# Designing a minibinder against an ArsR family regulator

A tryptophan sits on a short strand of this target, with arginines and a methionine close by. Together with the neighbouring helices, they form the site addressed by a 65-residue minibinder. The target is an ArsR family transcriptional regulator from Actinomycetota.

Target sequence: MTDSIVVEMRRDPPHAMEDSLRILSAISDPVRWSVLRRLSLKDECVCDLQEALDVAPNLLSYHLKVLRDANLVTATRRGRWMDYALAPGVYDTLIAALPVNSADESDSACSSEQVVNSPQGGVSR

Starting binder: GPVAEAKAELAAEAAEVENEEDIEGFRNYRYMLVHEYSDELSSPEDMQEVFNYAERLIEEKRRAL

Co-folded model of the target and the binder:
Amino acid sequence: MTDSIVVEMRRDPPHAMEDSLRILSAISDPVRWSVLRRLSLKDECVCDLQEALDVAPNLLSYHLKVLRDANLVTATRRGRWMDYALAPGVYDTLIAALPVNSADESDSACSSEQVVNSPQGGVSR
Amino acid sequence: GPVAEAKAELAAEAAEVENEEDIEGFRNYRYMLVHEYSDELSSPEDMQEVFNYAERLIEEKRRAL
Repeated sequence: MTDSIVVEMRRDPPHAMEDSLRILSAISDPVRWSVLRRLSLKDECVCDLQEALDVAPNLLSYHLKVLRDANLVTATRRGRWMDYALAPGVYDTLIAALPVNSADESDSACSSEQVVNSPQGGVSR
Repeated sequence: GPVAEAKAELAAEAAEVENEEDIEGFRNYRYMLVHEYSDELSSPEDMQEVFNYAERLIEEKRRAL
């Protein structure tokens, strides 16, 4: 009796998976990656991001919307400027989006094994 | 819709432009406005239409100066 059993599981709630995919997709782009790296160093206004990134203004605006919708950045209006910053808890948001099974991970947190080929008696002259 | 609303706000702000320093402030304003409307201007094409209109307003103001 060696059938491969395909277990159909009721996985994540639909909204939770949808949110995770949106968040992970948001960082999976060269422009958005570069924006996040710059904002990790300091907050920047849209004009400074525009000068630093070789991308059309409408495309940069769209990329920043994608990051905002994923709650990875915040936008704050300052008169005639719009300032962007990493969202508070941005790394917690990214970690929570990872497809991990948290119920079982505490047991295997101790990676107890290195298969080190330096056995025993590495004392050889 | 949101494109028309953004264009109307751009036109109102452009009406206050009187010199070159005002034009530079308007350039920052156009970025701010597109980003403030980004929930409603959900596509790059709608954002481009607003940016194109802002550039027309800037060119008209530069010619008048």

Every structure here is predicted, and every effect is a computed judgement of the modelled interface, with nothing measured. Each mutant is built on and compared with the incumbent, the best design so far. All changes are in the binder, whose second and third helices face the target.

## The middle of the interface

Q: Binder Tyr31 lies against target Val46, Cys47 and Gln50, and binder Met47 against target Asn58, Ser61, Tyr62 and Lys65. Glu24 has no steady partner. What do Glu24Arg, Tyr31Phe and Met47His do?

A: Predicted affinity decreases sharply. Phe31 shifts toward target Pro57 and Leu60, His47 hydrogen-bonds to target Ser61, and Arg24 grazes target Trp81. Added positive charge near the target's arginines may be the cost.

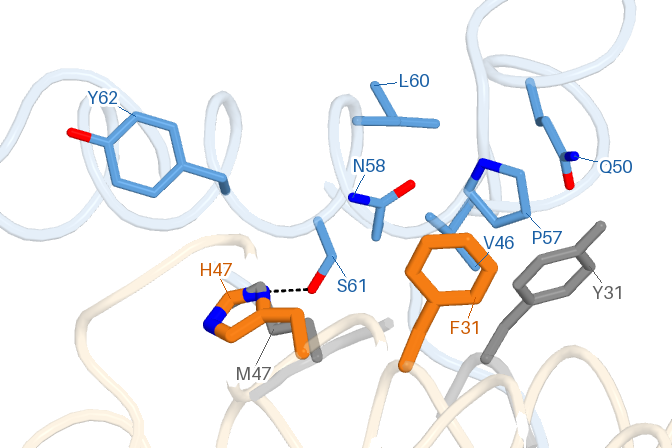
Tyr31Phe and Met47His near target Val46, Pro57 and Ser61, with old side chains gray, new ones orange and target residues blue. These views use one predicted model apiece and draw its polar contacts as dashes; some don't hold up in repeat predictions, and the text doesn't count them.

Q: Binder Glu36 forms a salt bridge with target Arg77, while Ser38 touches target Lys65 and hydrogen-bonds to Arg68. How does a mutant with Tyr31Ser, Glu36Asp, Ser38Gly and Met47Val fare?

A: The predicted effect is strongly negative, and the binder cannot be placed reliably. Every change shortens a contacting side chain, probably leaving too little surface to hold the target.

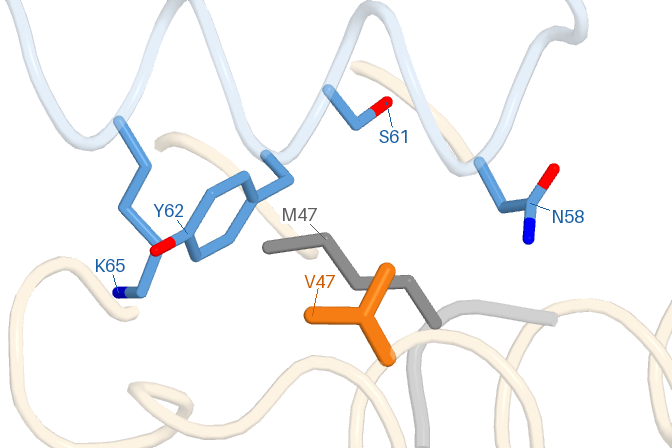
Met47Val beside target Asn58, Ser61, Tyr62 and Lys65.

Q: Binder Met32 nestles among target Arg77, Arg80, Trp81 and Met82. What if Met32Tyr and Met47Tyr replace both interface methionines with rings?

A: The pair is expected to reduce affinity greatly. Tyr32 hydrogen-bonds to target Arg77 but leaves Arg80 and Trp81, while Tyr47 keeps only target Ser61 and Tyr62. These large rings may fit less readily than flexible methionine.

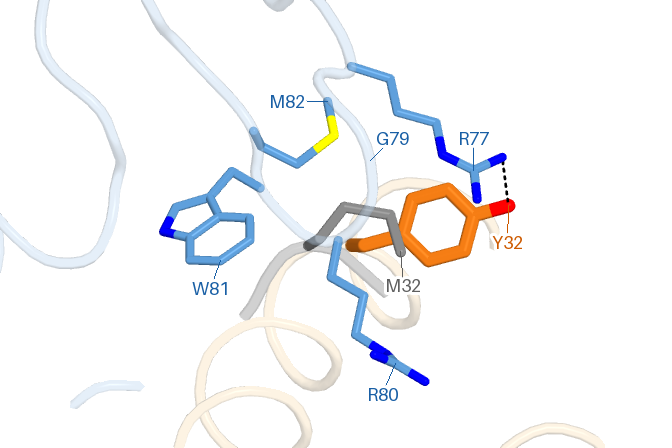
Met32Tyr beside target Arg77, Arg80, Trp81 and Met82.

Q: What about Tyr31Phe, Met32Ile and Met47His, at those same central contacts?

A: Predicted affinity decreases steeply. Ile32 retains methionine's partners except target Trp81, Phe31 reaches target Pro57, and His47 hydrogen-bonds to target Ser61 as binder His35 lets go of it. These rearrangements do not clearly explain so large a drop.

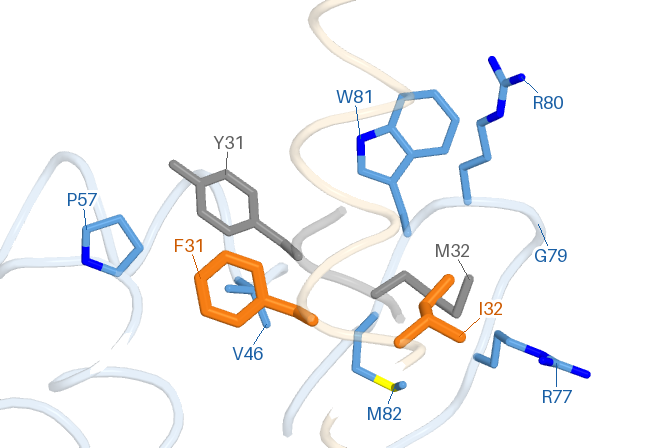
Met32Ile and Tyr31Phe with target Val46, Pro57, Arg77 and Met82.

## Around target Pro57 and Asn58

Q: Binder Pro44 rests on target Tyr62 and makes a backbone hydrogen bond with Asn58. Binder Phe51 covers target Pro57 and Asn58. What follows from Pro44Trp, Met47Asn and Phe51Met?

A: A large negative effect is predicted, with no dependable model of the complex. Reshaping so much of the third helix's contact face may spoil its fit.

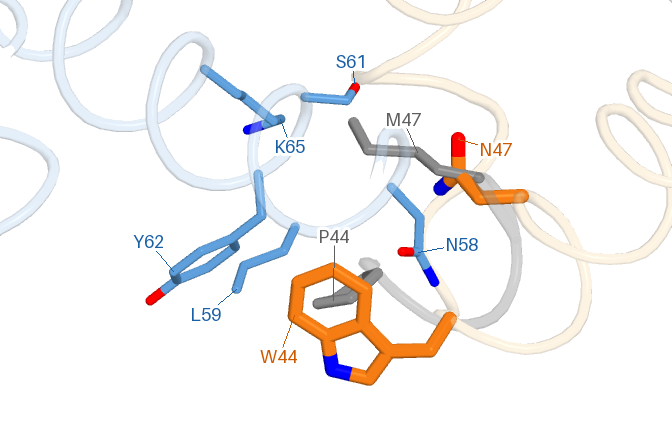
Met47Asn and Pro44Trp near target Asn58, Tyr62 and Lys65.

Q: Ser38Gly removes the hydroxyl facing target Arg68, and Phe51Trp enlarges the ring over target Pro57. What is the result?

A: This mutant is expected to reduce affinity substantially, and its position on the target is uncertain. Glycine may loosen the helix, or tryptophan may be too bulky.

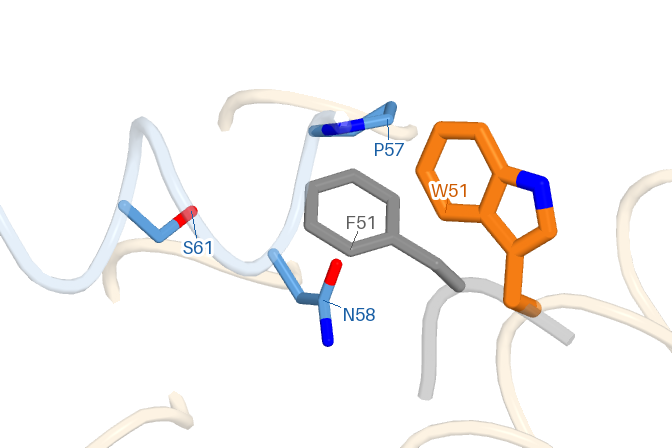
Phe51Trp beside target Pro57, Asn58 and Ser61.

Q: Binder Tyr29 only brushes target Arg80. What happens when Tyr29Leu accompanies Phe51Met, at the Pro57 contact?

A: Again predicted affinity decreases heavily, and no convincing arrangement emerges. Phenylalanine's flat face may suit the target's proline better than a flexible chain, though losing Tyr29 could also matter.

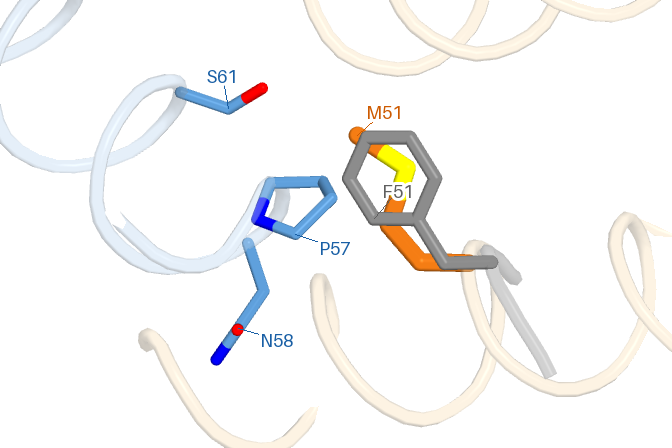
Phe51Met beside target Pro57, Asn58 and Ser61.

## The charged edges

Q: Binder Asp39 sits near the like charge of target Asp69, and Phe26 skims target Arg80. How do Phe26Tyr and Asp39Tyr compare with the incumbent?

A: Their predicted effect is very negative. Tyr26 still skims target Arg80, and Tyr39 finds no lasting partner. Removing a repulsion would ordinarily help, so the contacts leave this result unexplained.

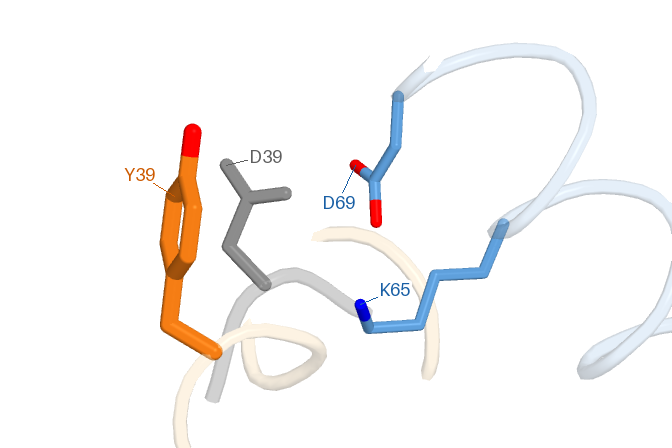
Asp39Tyr near target Lys65 and Asp69.

Q: Binder Asp22 lightly touches target Arg80, and Glu36 pairs with target Arg77. What comes of Asp22Trp and Glu36Asp?

A: Predicted affinity decreases. Trp22 adds no real contact, and Asp36 keeps the salt bridge, but binder Met32 loses target Trp81. The shorter acid may tug the helix, or the charge removed near target Arg80 may be missed.

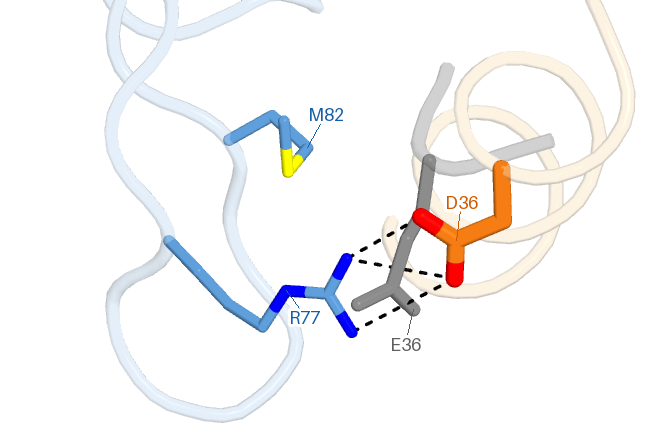
Glu36Asp beside target Arg77 and Met82.

## Along the target's helices

Q: Binder Gln48 hydrogen-bonds to target Asn58. What happens when Gln48Arg joins Tyr31Phe and Met47His, at the contacts with target Val46 and Ser61?

A: Predicted affinity increases, and the new incumbent carries all three changes. Phe31 lies against target Val46, Pro57, Leu60 and Ser61, a largely nonpolar patch that plausibly suits a ring without a hydroxyl. His47 hydrogen-bonds to target Ser61 and touches Tyr62 and Lys65.

Arg48 only grazes target Asn58. Yet Phe31 and His47 fared badly alongside Arg24 or Ile32, so their value seems to depend on their company.

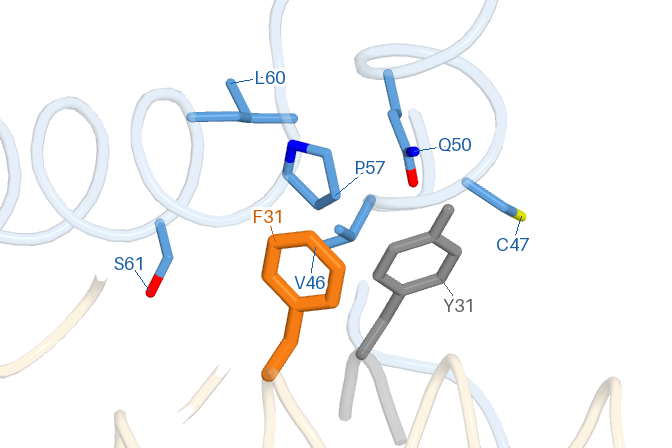
Tyr31Phe among target Val46, Gln50, Pro57, Leu60 and Ser61.

Q: In this incumbent, binder Arg30 leans on target Pro57, and Asp22 still brushes target Arg80. What do the charge-preserving changes Asp22Glu and Arg30Lys do?

A: They are expected to reduce affinity considerably. Glu22 remains marginal, and Lys30 scarcely reaches target Pro57. Arginine's broad, flat tip may provide a contact that charge alone cannot replace.

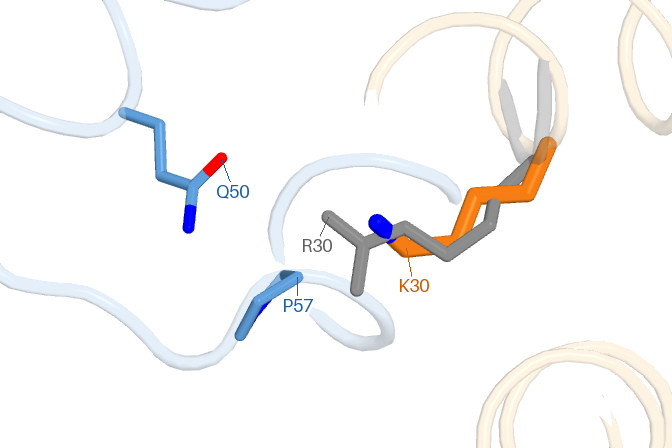
Arg30Lys near target Gln50 and Pro57.

Q: Binder Ser38 hydrogen-bonds to target Arg68 and, through the backbone, Lys65. Glu24 now grazes target Trp81. What is the effect of Glu24Ile and Ser38Ala?

A: The predicted effect is negative. Ile24 has no stable contact, and Ala38 only skims target Lys65 and Arg68. Losing serine's hydrogen bonds is a plausible cause, although binder His35 gains one to target Arg68.

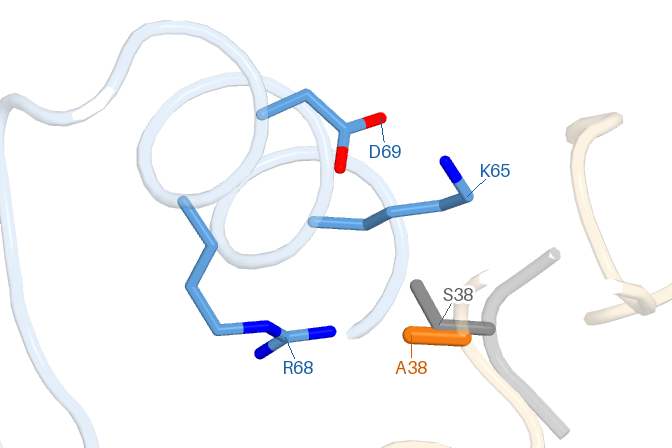
Ser38Ala beside target Lys65, Arg68 and Asp69.

Q: Binder Val34 and Ser43 make glancing contact with target Ser61 and Tyr62, respectively. How do Val34Leu and Ser43Asn fare with Arg30Leu, at the Pro57 contact?

A: Predicted affinity decreases by a wide margin, and the model cannot settle on a placement. Leucine may be too short to replace Arg30, though the other changes could share the blame.

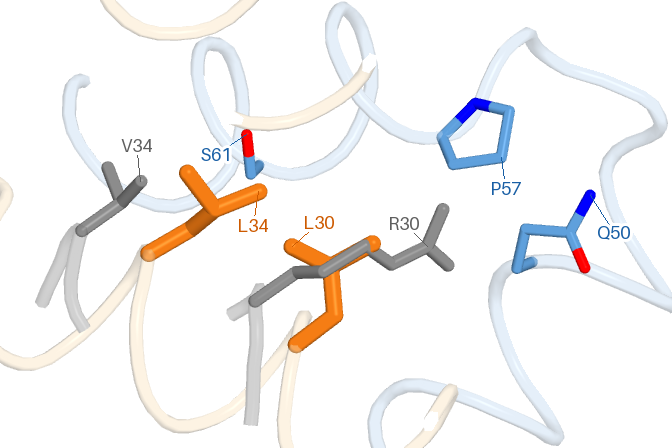
Val34Leu and Arg30Leu near target Gln50, Pro57 and Ser61.

## From the strands to target Tyr62

Q: Binder Met32 now touches target Arg77 and Met82, and Pro44 touches target Tyr62. What do Met32Ile and Pro44Leu bring?

A: They are expected to enhance affinity, and both pass into the incumbent. Ile32 adds target Arg80 to its contacts, while Leu44 adds target Leu59. Broader nonpolar contact may explain the gain, but Ile32 also appeared in an earlier losing mutant and cannot take the credit alone.

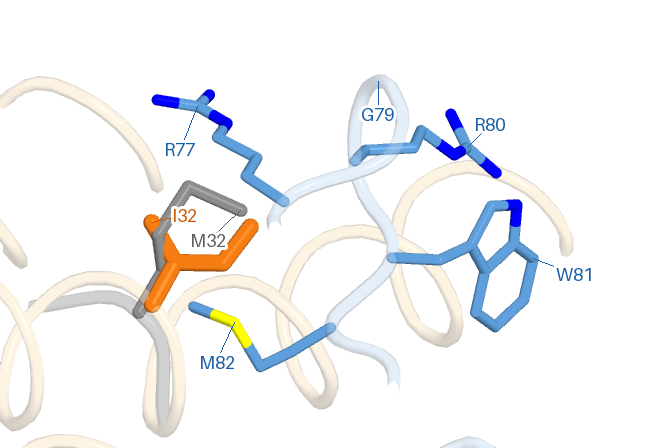
Met32Ile beside target Arg77, Arg80, Trp81 and Met82.

Q: With binder Arg30 on target Pro57 and Leu44 on target Leu59 and Tyr62, what follows from Arg30Glu and Leu44Glu?

A: Here predicted affinity decreases. Glu30 loses hold of target Pro57, while Glu44 keeps leucine's neighbours. The lost contact, or a charge against nonpolar surface, could account for this.

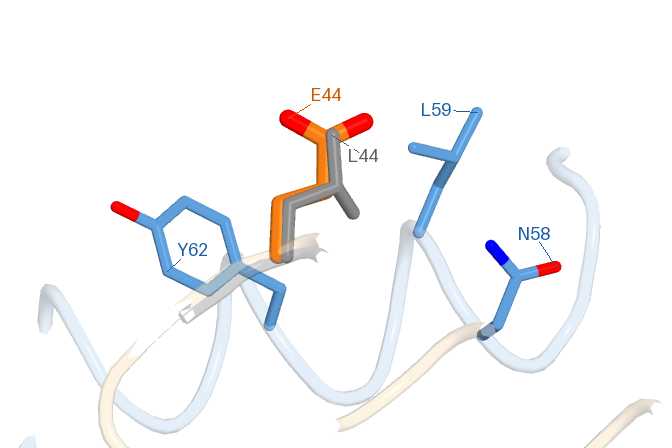
Leu44Glu near target Asn58, Leu59 and Tyr62.

Q: Binder Val34 brushes target Ser61 and Arg68, Ser42 brushes target Tyr62 and Lys65, and Phe51 covers target Pro57, Asn58 and Ser61. What about Val34Leu, Ser42Ile and Phe51His?

A: The predicted effect is markedly negative. Leu34 stays peripheral, Ile42 meets target Lys65, and His51 hydrogen-bonds to target Ser61 and the backbone of Pro57. Those bonds may not repay the cost of burying a more polar ring.

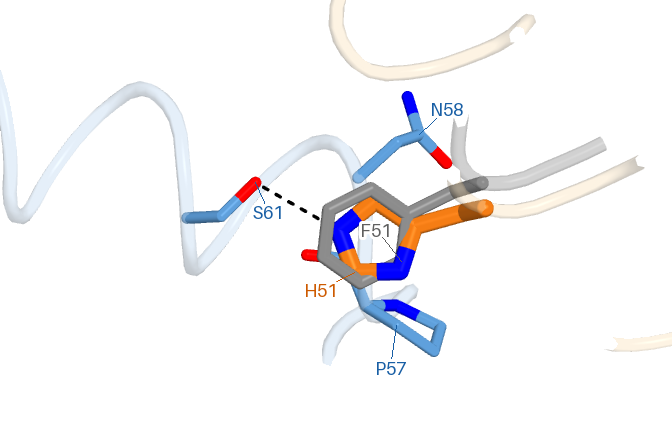
Phe51His beside target Pro57, Asn58 and Ser61.

Q: Binder Glu21 makes a backbone hydrogen bond with target Arg80, and Asn28 lies on target Trp81. Phe31 occupies the Val46 patch, and His47 bonds to target Ser61. What do Glu21Asp, Asn28Ile, Phe31Arg and His47Tyr do?

A: A large decrease in affinity is predicted, and the modelled placement is unreliable. Arginine in a nonpolar patch is one suspect, and tyrosine at binder position 47 has featured in a loss before.

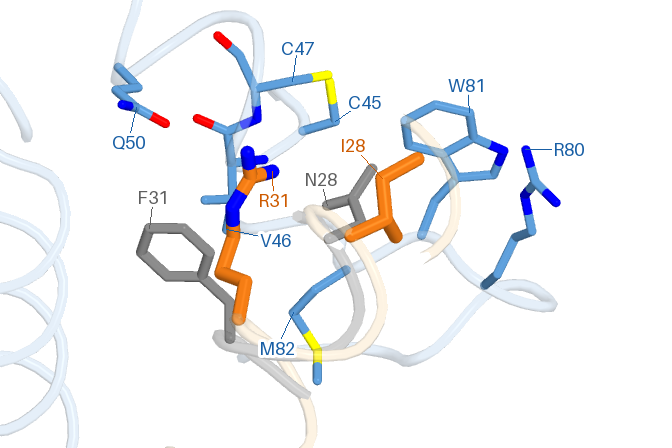
Phe31Arg and Asn28Ile, overlaid on the incumbent's pose, near target Val46, Cys47 and Trp81.

Q: Binder Gly25 grazes target Arg80, Arg27 has no steady partner, His35 touches target Arg68 and Met82, and Leu44 touches target Leu59 and Tyr62. What comes of Gly25Ala, Arg27Lys, His35Asn and Leu44Pro?

A: The predicted effect is positive, and this mutant becomes the incumbent. Ala25 rests against target Arg80, Asn35 adds a hydrogen bond to target Arg68, Lys27 stays free, and the restored Pro44 keeps target Tyr62.

Binder Asp22 also gains a salt bridge with target Arg80, Asn28 bonds to the backbone of target Met82, and Phe31 reaches target Leu64. Smaller Asn35 and helix-favoring Ala25 may seat the second helix better, though neither is tested alone.

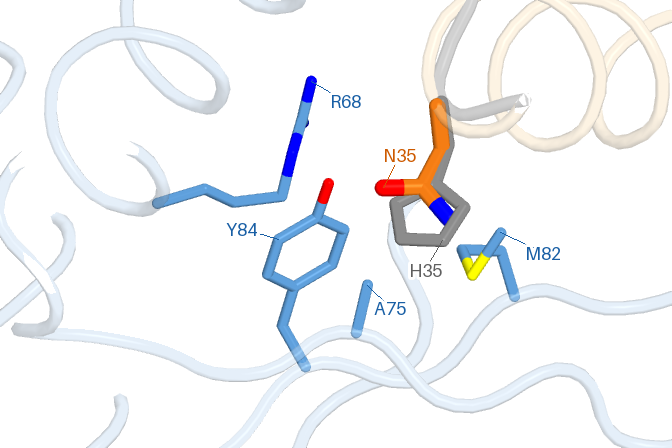
His35Asn among target Arg68, Ala75, Met82 and Tyr84.

## What this target wants

That last mutant is the best design overall, with a confidently modelled interface and a predicted affinity far above the start. It retains Gly25Ala, Arg27Lys, Tyr31Phe, Met32Ile, His35Asn, Met47His and Gln48Arg.

Final binder: GPVAEAKAELAAEAAEVENEEDIEAFKNYRFILVNEYSDELSSPEDHREVFNYAERLIEEKRRAL

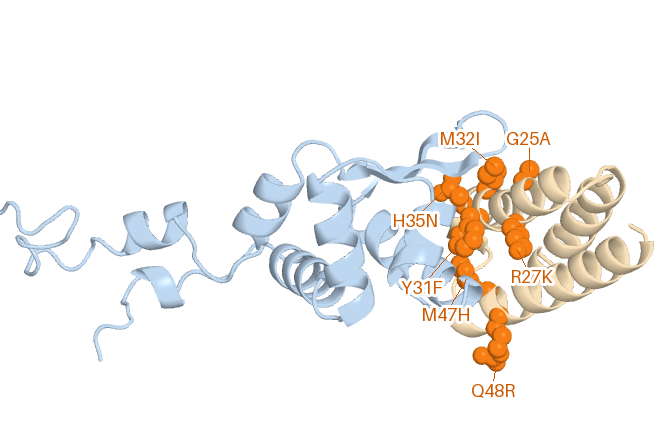
The final complex, with the target pale blue, the binder pale orange and side chains that differ from the start as orange spheres.

Every mutant combines changes, so preferences at single positions remain inferences. The predictions favor a nonpolar core: binder Phe31 against target Val46, Leu60 and Leu64, Ile32 against target Trp81 and Met82, and Phe51 over target Pro57, with binder Arg30 alongside. Proline or leucine at binder position 44 can cover target Tyr62.

Around that core, they favor well-placed polar groups: binder His47 for target Ser61, Asn35 and Ser38 for target Arg68, and the acids Asp22 and Glu36 for target Arg80 and Arg77. Binder Ala25 and Asn28 complete the contact with target Arg80 and Trp81.

On this evidence, the predictions argue against replacing binder Arg30, Ser38 or Phe51, putting tyrosine at positions 32 or 47, charging the nonpolar contacts, or shortening several interface side chains at once.